# Editing a minibinder against a DUF1934 protein

The target was a DUF1934 domain-containing protein from Halobacteroidaceae.

Target sequence: MTKEVSIKITGKQKNGTEETEINNHTKGKFYNKQGTYYLRYQEEAKGLKGVNTTLKIEDNQVTLIRQGKVRTIQEFMPQTKTKFDYKTPYGRLELEIEVEILNVNIGSRAGEINLKYQLYDKQGLIGTNWLNIVYKEE

Starting binder: SSSEEKEKMVARLVIKILVGYLDLGGGVDVMEKLLDELKKIADDEEQKEIVKWLEKLIEELKE

Here is the predicted structure of the unmutated complex.
Amino acid sequence: MTKEVSIKITGKQKNGTEETEINNHTKGKFYNKQGTYYLRYQEEAKGLKGVNTTLKIEDNQVTLIRQGKVRTIQEFMPQTKTKFDYKTPYGRLELEIEVEILNVNIGSRAGEINLKYQLYDKQGLIGTNWLNIVYKEE
Amino acid sequence: SSSEEKEKMVARLVIKILVGYLDLGGGVDVMEKLLDELKKIADDEEQKEIVKWLEKLIEELKE
Repeated sequence: MTKEVSIKITGKQKNGTEETEINNHTKGKFYNKQGTYYLRYQEEAKGLKGVNTTLKIEDNQVTLIRQGKVRTIQEFMPQTKTKFDYKTPYGRLELEIEVEILNVNIGSRAGEINLKYQLYDKQGLIGTNWLNIVYKEE
Repeated sequence: SSSEEKEKMVARLVIKILVGYLDLGGGVDVMEKLLDELKKIADDEEQKEIVKWLEKLIEELKE
């Protein structure tokens, strides 16, 4: 059964000495398909408007899927480095994810995903990202 | 630095800008700072086209 939810997204990024934080509120859908939970919403930042984001939530893995003018699949698995790429007009950029913290708390009417991870390229560490997503049934 | 080392620096800056775009959906101030750094070292046609593309991407985030 699909539920209409409100979603609060807090992101933090540290790249060397540069830090940034973003807070977004949006609406989306939460559903269960054969024991896997999904949280789906449209990005509302002006430059990303029209991009659909789906979080596929499993016992020990979260997969972030973006579709539209941004098309990526990012797998977050504890104790496992995973790779993803980002297609540009000038080629494919390959990155690696190393998860430091993945906490998932799925309740009947609300839930929270808390994620801390590092991103690497061929030259080494790019930065550290925090992502906190809270949804609540409307 | 050498041509190969400069290409690596360009690629790394491009990746840092894109990471801000992908994960935060609009770390515009940081992206602009990184773009300014990229402009200082981008000197061939391909690198300059990448700069133009990133400028457009950042402008879309400001809209």

Nothing was measured in a lab: the structures were predicted, and each effect was judged from the computed interface.

## Round 1: Leu24→Ala and Glu49→Leu

Modeling suggested that the binder edits Leu24→Ala and Glu49→Leu loosened binding relative to the parent (the best design so far). Loop residue Leu24 had packed against the target's Gly11, Lys12, Gln13 and Ile22, while Glu49 in helix 3 had made packing and a backbone hydrogen bond with target Tyr90. The variant could not be placed reliably, and neither edit could be blamed alone. Both were dropped.

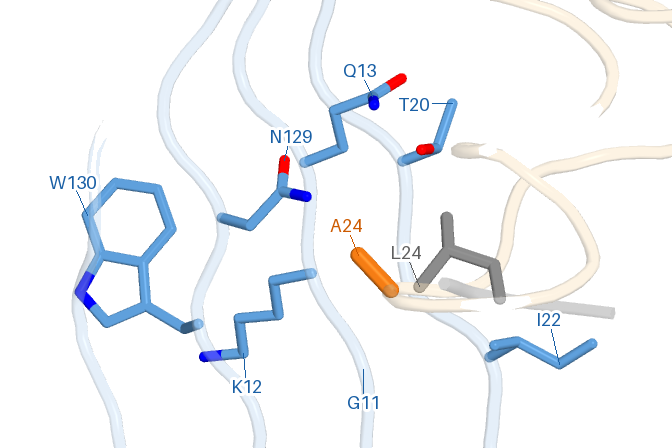
Leu24→Ala near target Gly11, Lys12, Gln13 and Ile22, with the old side chain gray, the new one orange and target residues blue. Dashes in these pictures mark polar contacts in a single prediction; some don't hold up in repeat predictions, and the text doesn't count them.

## Round 2: Ile50→Glu

With Ile50→Glu, the predicted interaction was undermined. Ile50, in helix 3, had rested against target Tyr90. A carboxylate is a poor substitute for a hydrocarbon beside an aromatic ring, although the new pose was too uncertain to confirm this explanation. The parent kept isoleucine.

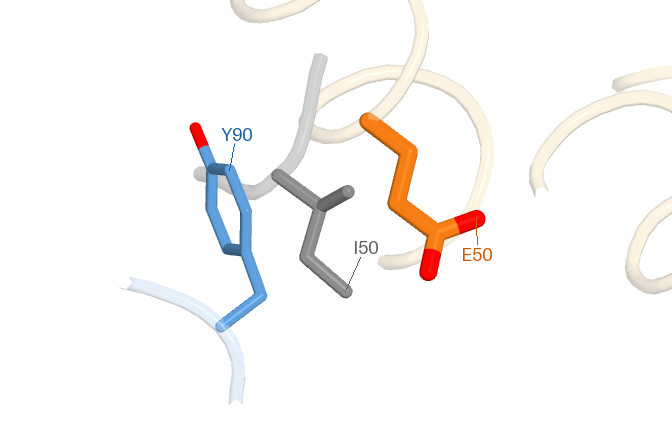
Ile50→Glu beside target Tyr90.

## Round 3: Leu24→Arg and Gly27→Leu

Adding Leu24→Arg and Gly27→Leu was expected to make binding far weaker. One put a charge where leucine had packed on the target's strands; the other added bulk in helix 2, where glycine had grazed target Thr20. No dependable pose emerged, and either edit could have been responsible. Neither was kept.

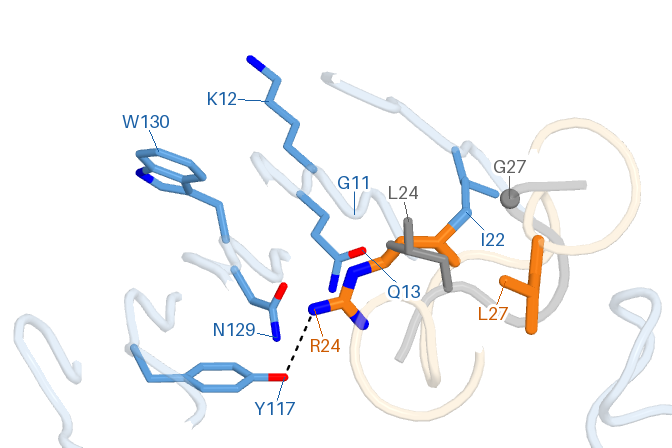
Leu24→Arg and Gly27→Leu, with target Gly11, Lys12, Gln13 and Ile22.

## Round 4: Glu46→Thr

The modeled complex suggested that Glu46→Thr left binding about the same. Neither side chain at this helix 3 position touched the target consistently, which probably explained the tolerance. Binder Val19 and Asp23 each lost a hydrogen bond, with little apparent cost. The parent stayed.

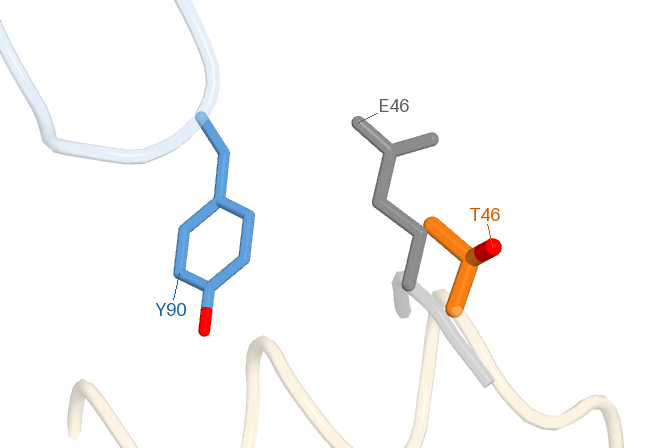
Glu46→Thr, shown with target Tyr90.

## Round 5: Val19→Ala and Asp23→Met

Through Val19→Ala and Asp23→Met, both in helix 1, the computed interaction was reinforced. Alanine gave up valine's packing on target Leu119 and Ile126 but kept the backbone hydrogen bond to Gln13. Methionine traded aspartate's hydrogen bonds with target Tyr117 and Asn129 for packing on Gln13 and Ile22, while binder Leu24 moved off Lys12 and Gln13.

A flexible, nonpolar side chain may have suited this strand surface better than a charge, but the two edits were never separated. Both entered the new parent.

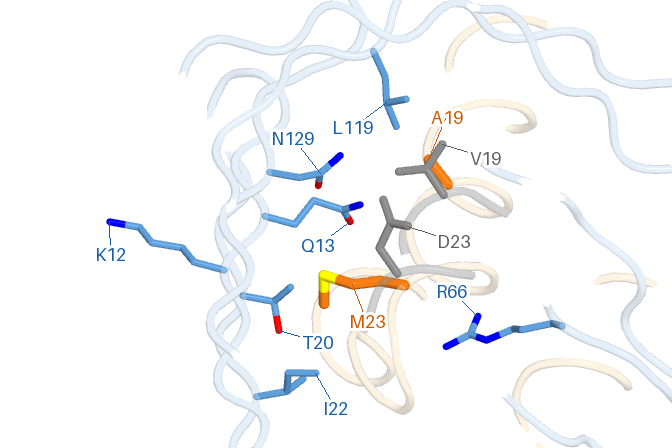
Val19→Ala and Asp23→Met among target Gln13, Ile22, Leu119 and Asn129.

## Round 6: Leu22→Asp

Introducing Leu22→Asp in helix 1 was predicted to make binding tighter. Aspartate retained leucine's backbone hydrogen bond to target Arg66 and its packing on Tyr86. It added a salt bridge with Arg66 and hydrogen bonds to Gln74 and Tyr86. Leucine had apparently left these polar partners unused, whereas a short carboxylate could engage them. The edit was carried forward.

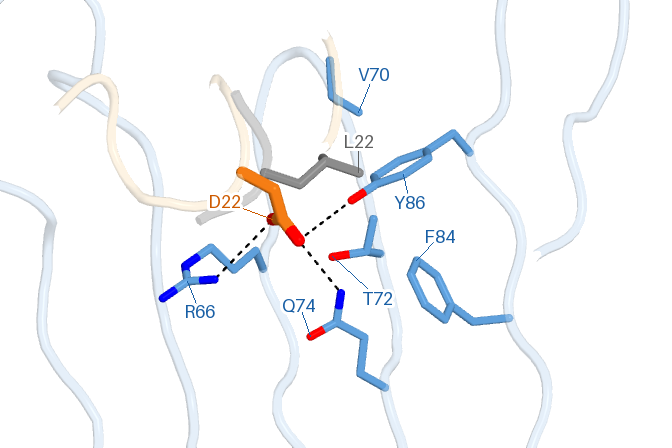
Leu22→Asp with target Arg66, Gln74 and Tyr86.

## Round 7: Glu60→Ser

The model indicated that Glu60→Ser made little difference to binding. Glutamate, in helix 3, had formed a salt bridge with target Lys69; serine kept only the packing. Ion pairs exposed to water often contribute little, which may have applied here. The parent retained Glu60.

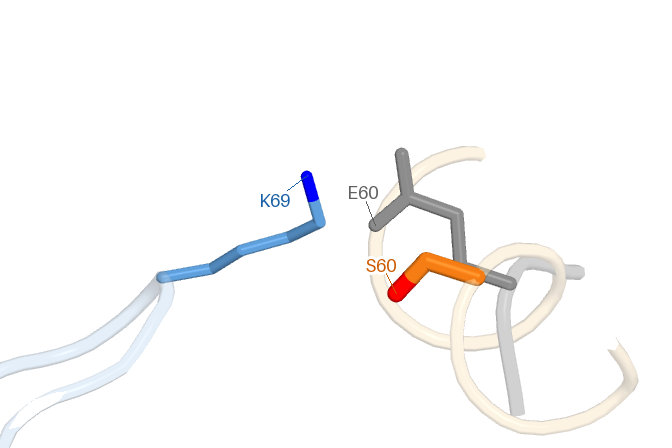
Glu60→Ser next to target Lys69.

## Round 8: Gly27→Thr

Owing to Gly27→Thr, the modeled interaction was weakened. Threonine packed on target Thr20, which glycine had only brushed, and binder Lys33 gained a salt bridge with target Glu18. These added contacts did not explain the decline. A side chain here may have disturbed the early part of helix 2, so glycine remained.

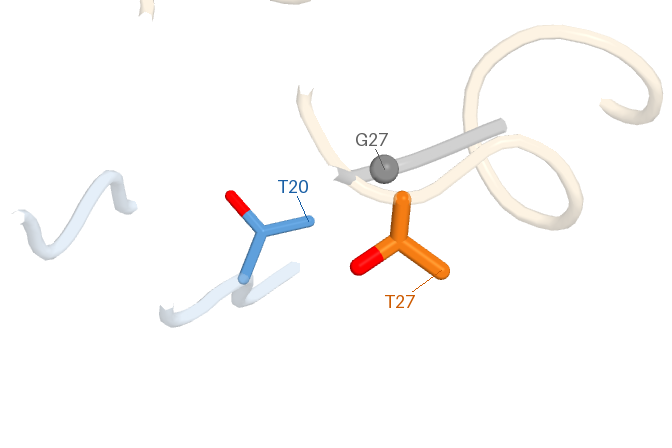
Gly27→Thr beside target Thr20.

## Round 9: Asp22→Tyr

Putting Asp22→Tyr into the binder was expected to make binding much weaker. Tyrosine packed on target Val70, Thr72 and Tyr86 and kept the backbone bond to Arg66, but lost aspartate's salt bridge and its hydrogen bonds to Gln74 and Tyr86. Binder Glu37 also came close to the like-charged target Glu18. As in round 6, the site seemed to reward a compact acid over bulk. Asp22 stayed.

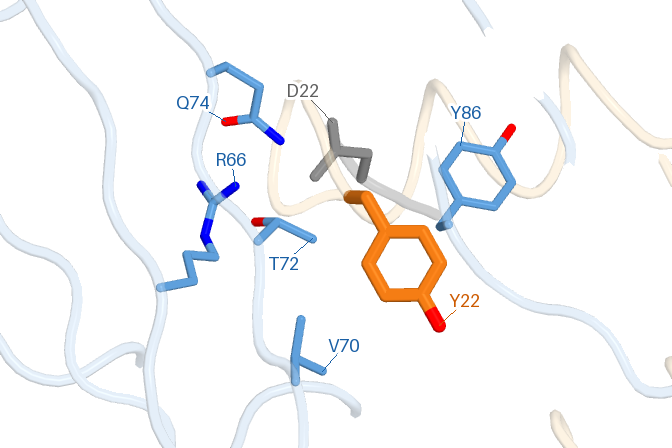
Asp22→Tyr among target Arg66, Val70, Thr72, Gln74 and Tyr86.

## Round 10: Lys8→Ala

The modeled complex suggested that Lys8→Ala left binding essentially unchanged. Lysine, early in helix 1, had made packing and a backbone hydrogen bond with target Gln123, which alanine hardly reached. Those contacts seemed dispensable, or were offset by new ones from binder Lys16 and Glu63. The edit was not adopted.

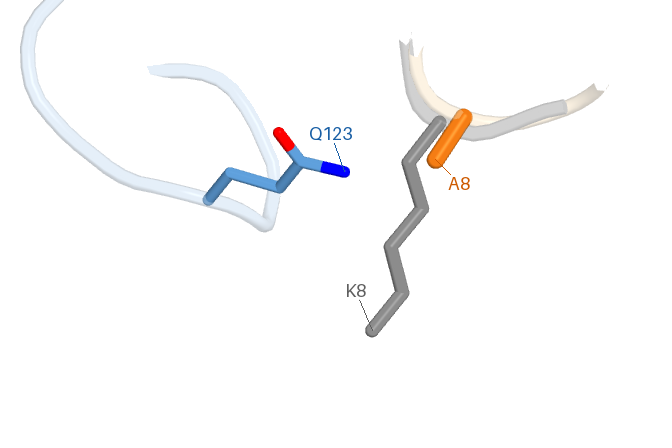
Lys8→Ala near target Gln123.

## Round 11: Gly20→Ser

With Gly20→Ser, the predicted interaction was strengthened. Glycine had skimmed target Gln13, and serine only skimmed Gln13 and Asn15, so direct contact explained little. Elsewhere, binder Lys16 gained packing on target Ile126, and Lys33 a salt bridge with Glu18. Replacing a flexible glycine may have steadied helix 1. This design became the parent.

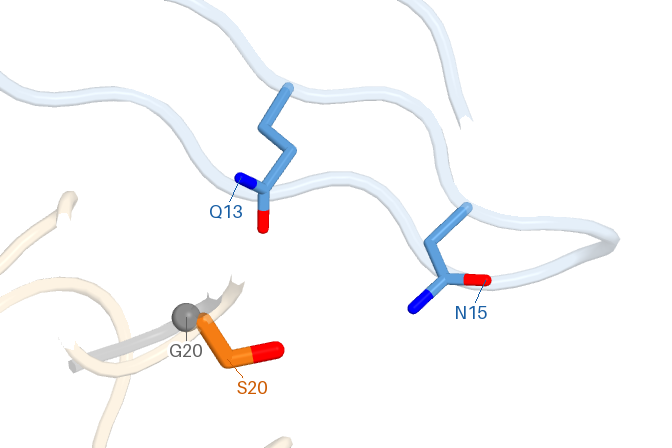
Gly20→Ser near target Gln13 and Asn15.

## Round 12: Gly25→Gln

Adding Gly25→Gln was predicted to make binding tighter. At the start of helix 2, glycine had scarcely reached target loop residue Leu48, whereas glutamine packed against it. Binder Glu63 also settled against Gly47 in the same loop. Glutamine's methylene groups plausibly covered nonpolar surface that glycine could not. The edit was kept.

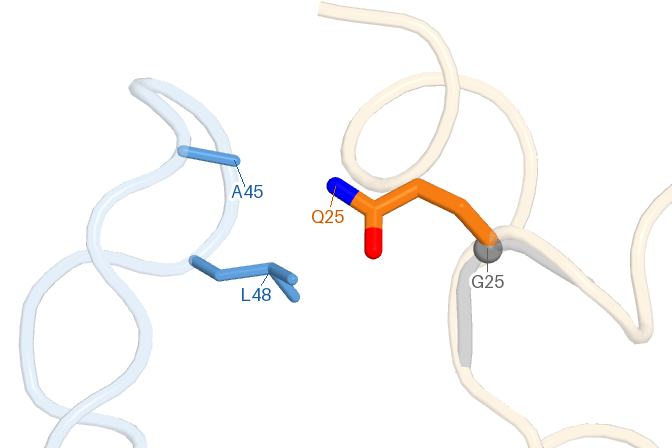
Gly25→Gln with target Ala45 and Leu48.

## Round 13: Arg12→His

Modeling suggested that Arg12→His greatly loosened binding. From helix 1, arginine had formed a salt bridge with target Asp121, hydrogen-bonded to the backbone of Gly124 and Leu125, and packed on Gln123 and Ile126. Histidine managed a hydrogen bond to Asp121 and packing on Asp121 and Gln123. Shorter and usually neutral, it probably could not serve the acid and the backbone at once. The parent kept arginine.

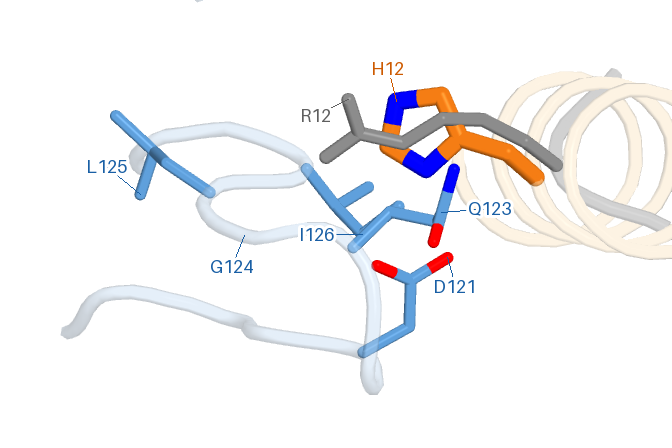
Arg12→His with target Asp121, Gln123, Gly124, Leu125 and Ile126.

## Round 14: Leu24→Gly and Gly27→Asn

Due to Leu24→Gly and Gly27→Asn, the computed interaction was undermined. In this parent, Leu24 packed on target Glu43, Leu48 and Arg66, and glycine lost nearly all of that contact. Asn27 packed on target Thr20, as threonine had in round 8. Lost leucine packing and added bulk at position 27 were both plausible causes. The pair was discarded.

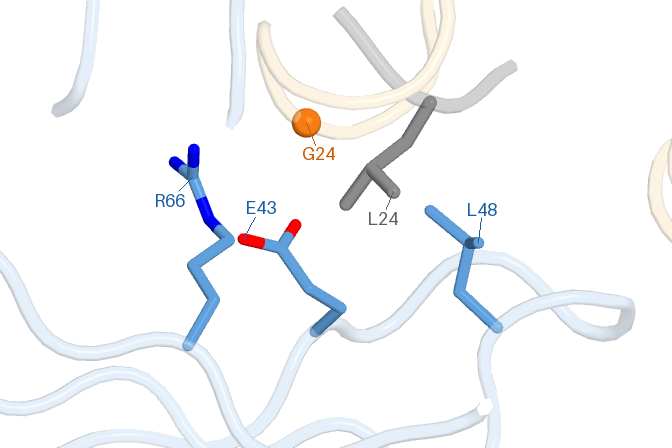
Leu24→Gly with target Glu43, Leu48 and Arg66.

## Round 15: Ile50→Leu

Introducing Ile50→Leu was expected to make binding far weaker. Leucine still packed on target Tyr90 and also reached Thr88, so local contacts did not account for the drop. Farther away, binder Met23 lost its packing on target Thr20 and Ile22. Together with round 2, this hinted that isoleucine's particular shape mattered, perhaps in seating helix 3. Ile50 was retained.

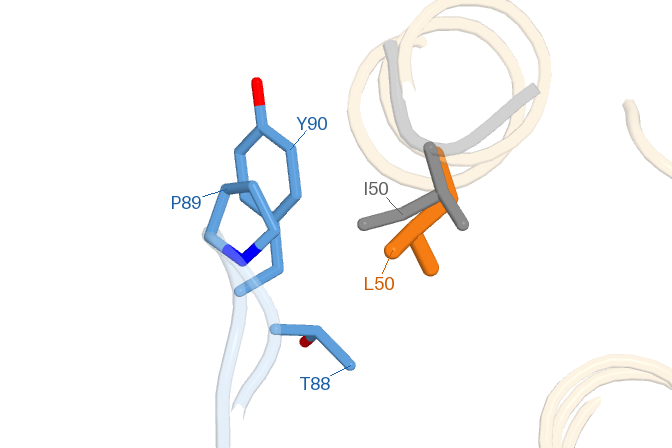
Ile50→Leu beside target Thr88, Pro89 and Tyr90.

## Round 16: Met9→Gln

The modeled complex suggested that Met9→Gln loosened binding sharply. Neither residue at this helix 1 position had a lasting target contact, yet binder Met23 lost packing on target Thr20 and Ile22, and Leu24 on Glu43. The effect was presumably indirect, perhaps through the binder's own fold. The edit was dropped.

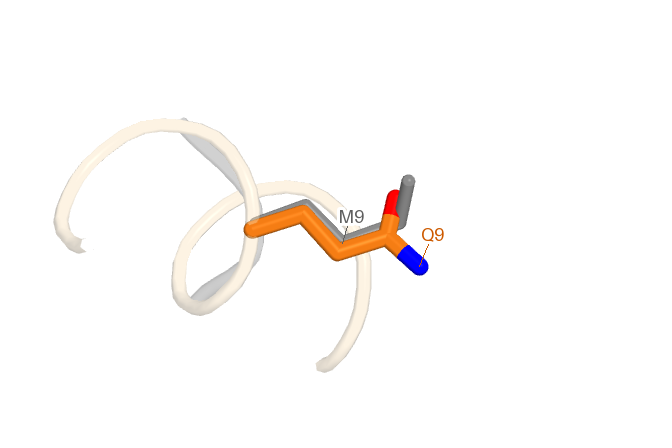
Met9→Gln, with no target residue close enough to be drawn.

## The final design

The best design came from round 12 and carried Val19→Ala, Gly20→Ser, Leu22→Asp, Asp23→Met and Gly25→Gln. Its interface was modeled with confidence, and it was predicted to bind far better than the starting binder.

Final binder: SSSEEKEKMVARLVIKILASYDMLQGGVDVMEKLLDELKKIADDEEQKEIVKWLEKLIEELKE

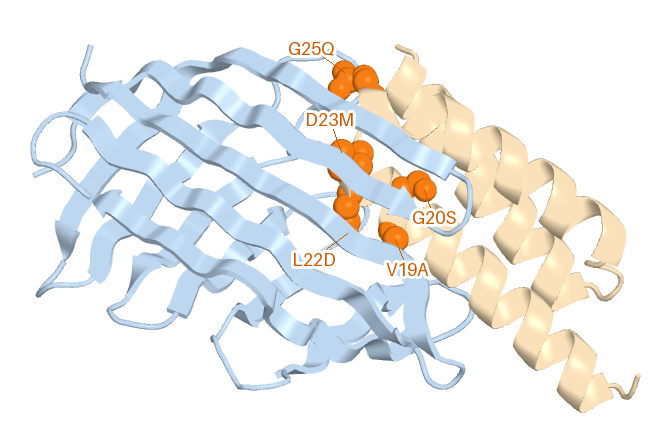
The whole final complex, with the target pale blue, the binder pale orange and side chains that differ from the start as orange spheres.

## What this target wants

The predictions favored an interface led by the binder's helix 1. Position 12 wanted arginine's reach and charge for target Asp121 and the nearby backbone. Position 22 wanted a small acid facing target Arg66 and Tyr86, although its salt bridge was absent from the final model. Ala19 and Met23 were favored as a pair, with methionine lying across the target's strands. Binder Ile15 and Leu18, never edited, supplied nonpolar packing around target Leu93 and Tyr86, respectively.

The models also preferred serine at binder position 20, glutamine at 25 against target Leu48, and isoleucine at 50 against target Tyr90. Leu24 looked worth keeping, though it was never edited alone. Binder positions 8, 46 and 60 tolerated the smaller side chains tried.

The predictions argued against histidine at binder position 12, a bulky ring at 22, added side chains at 27, glutamate or even leucine at 50, and glutamine at 9. Extra contacts alone were an unreliable guide, and a residue away from the interface could still matter.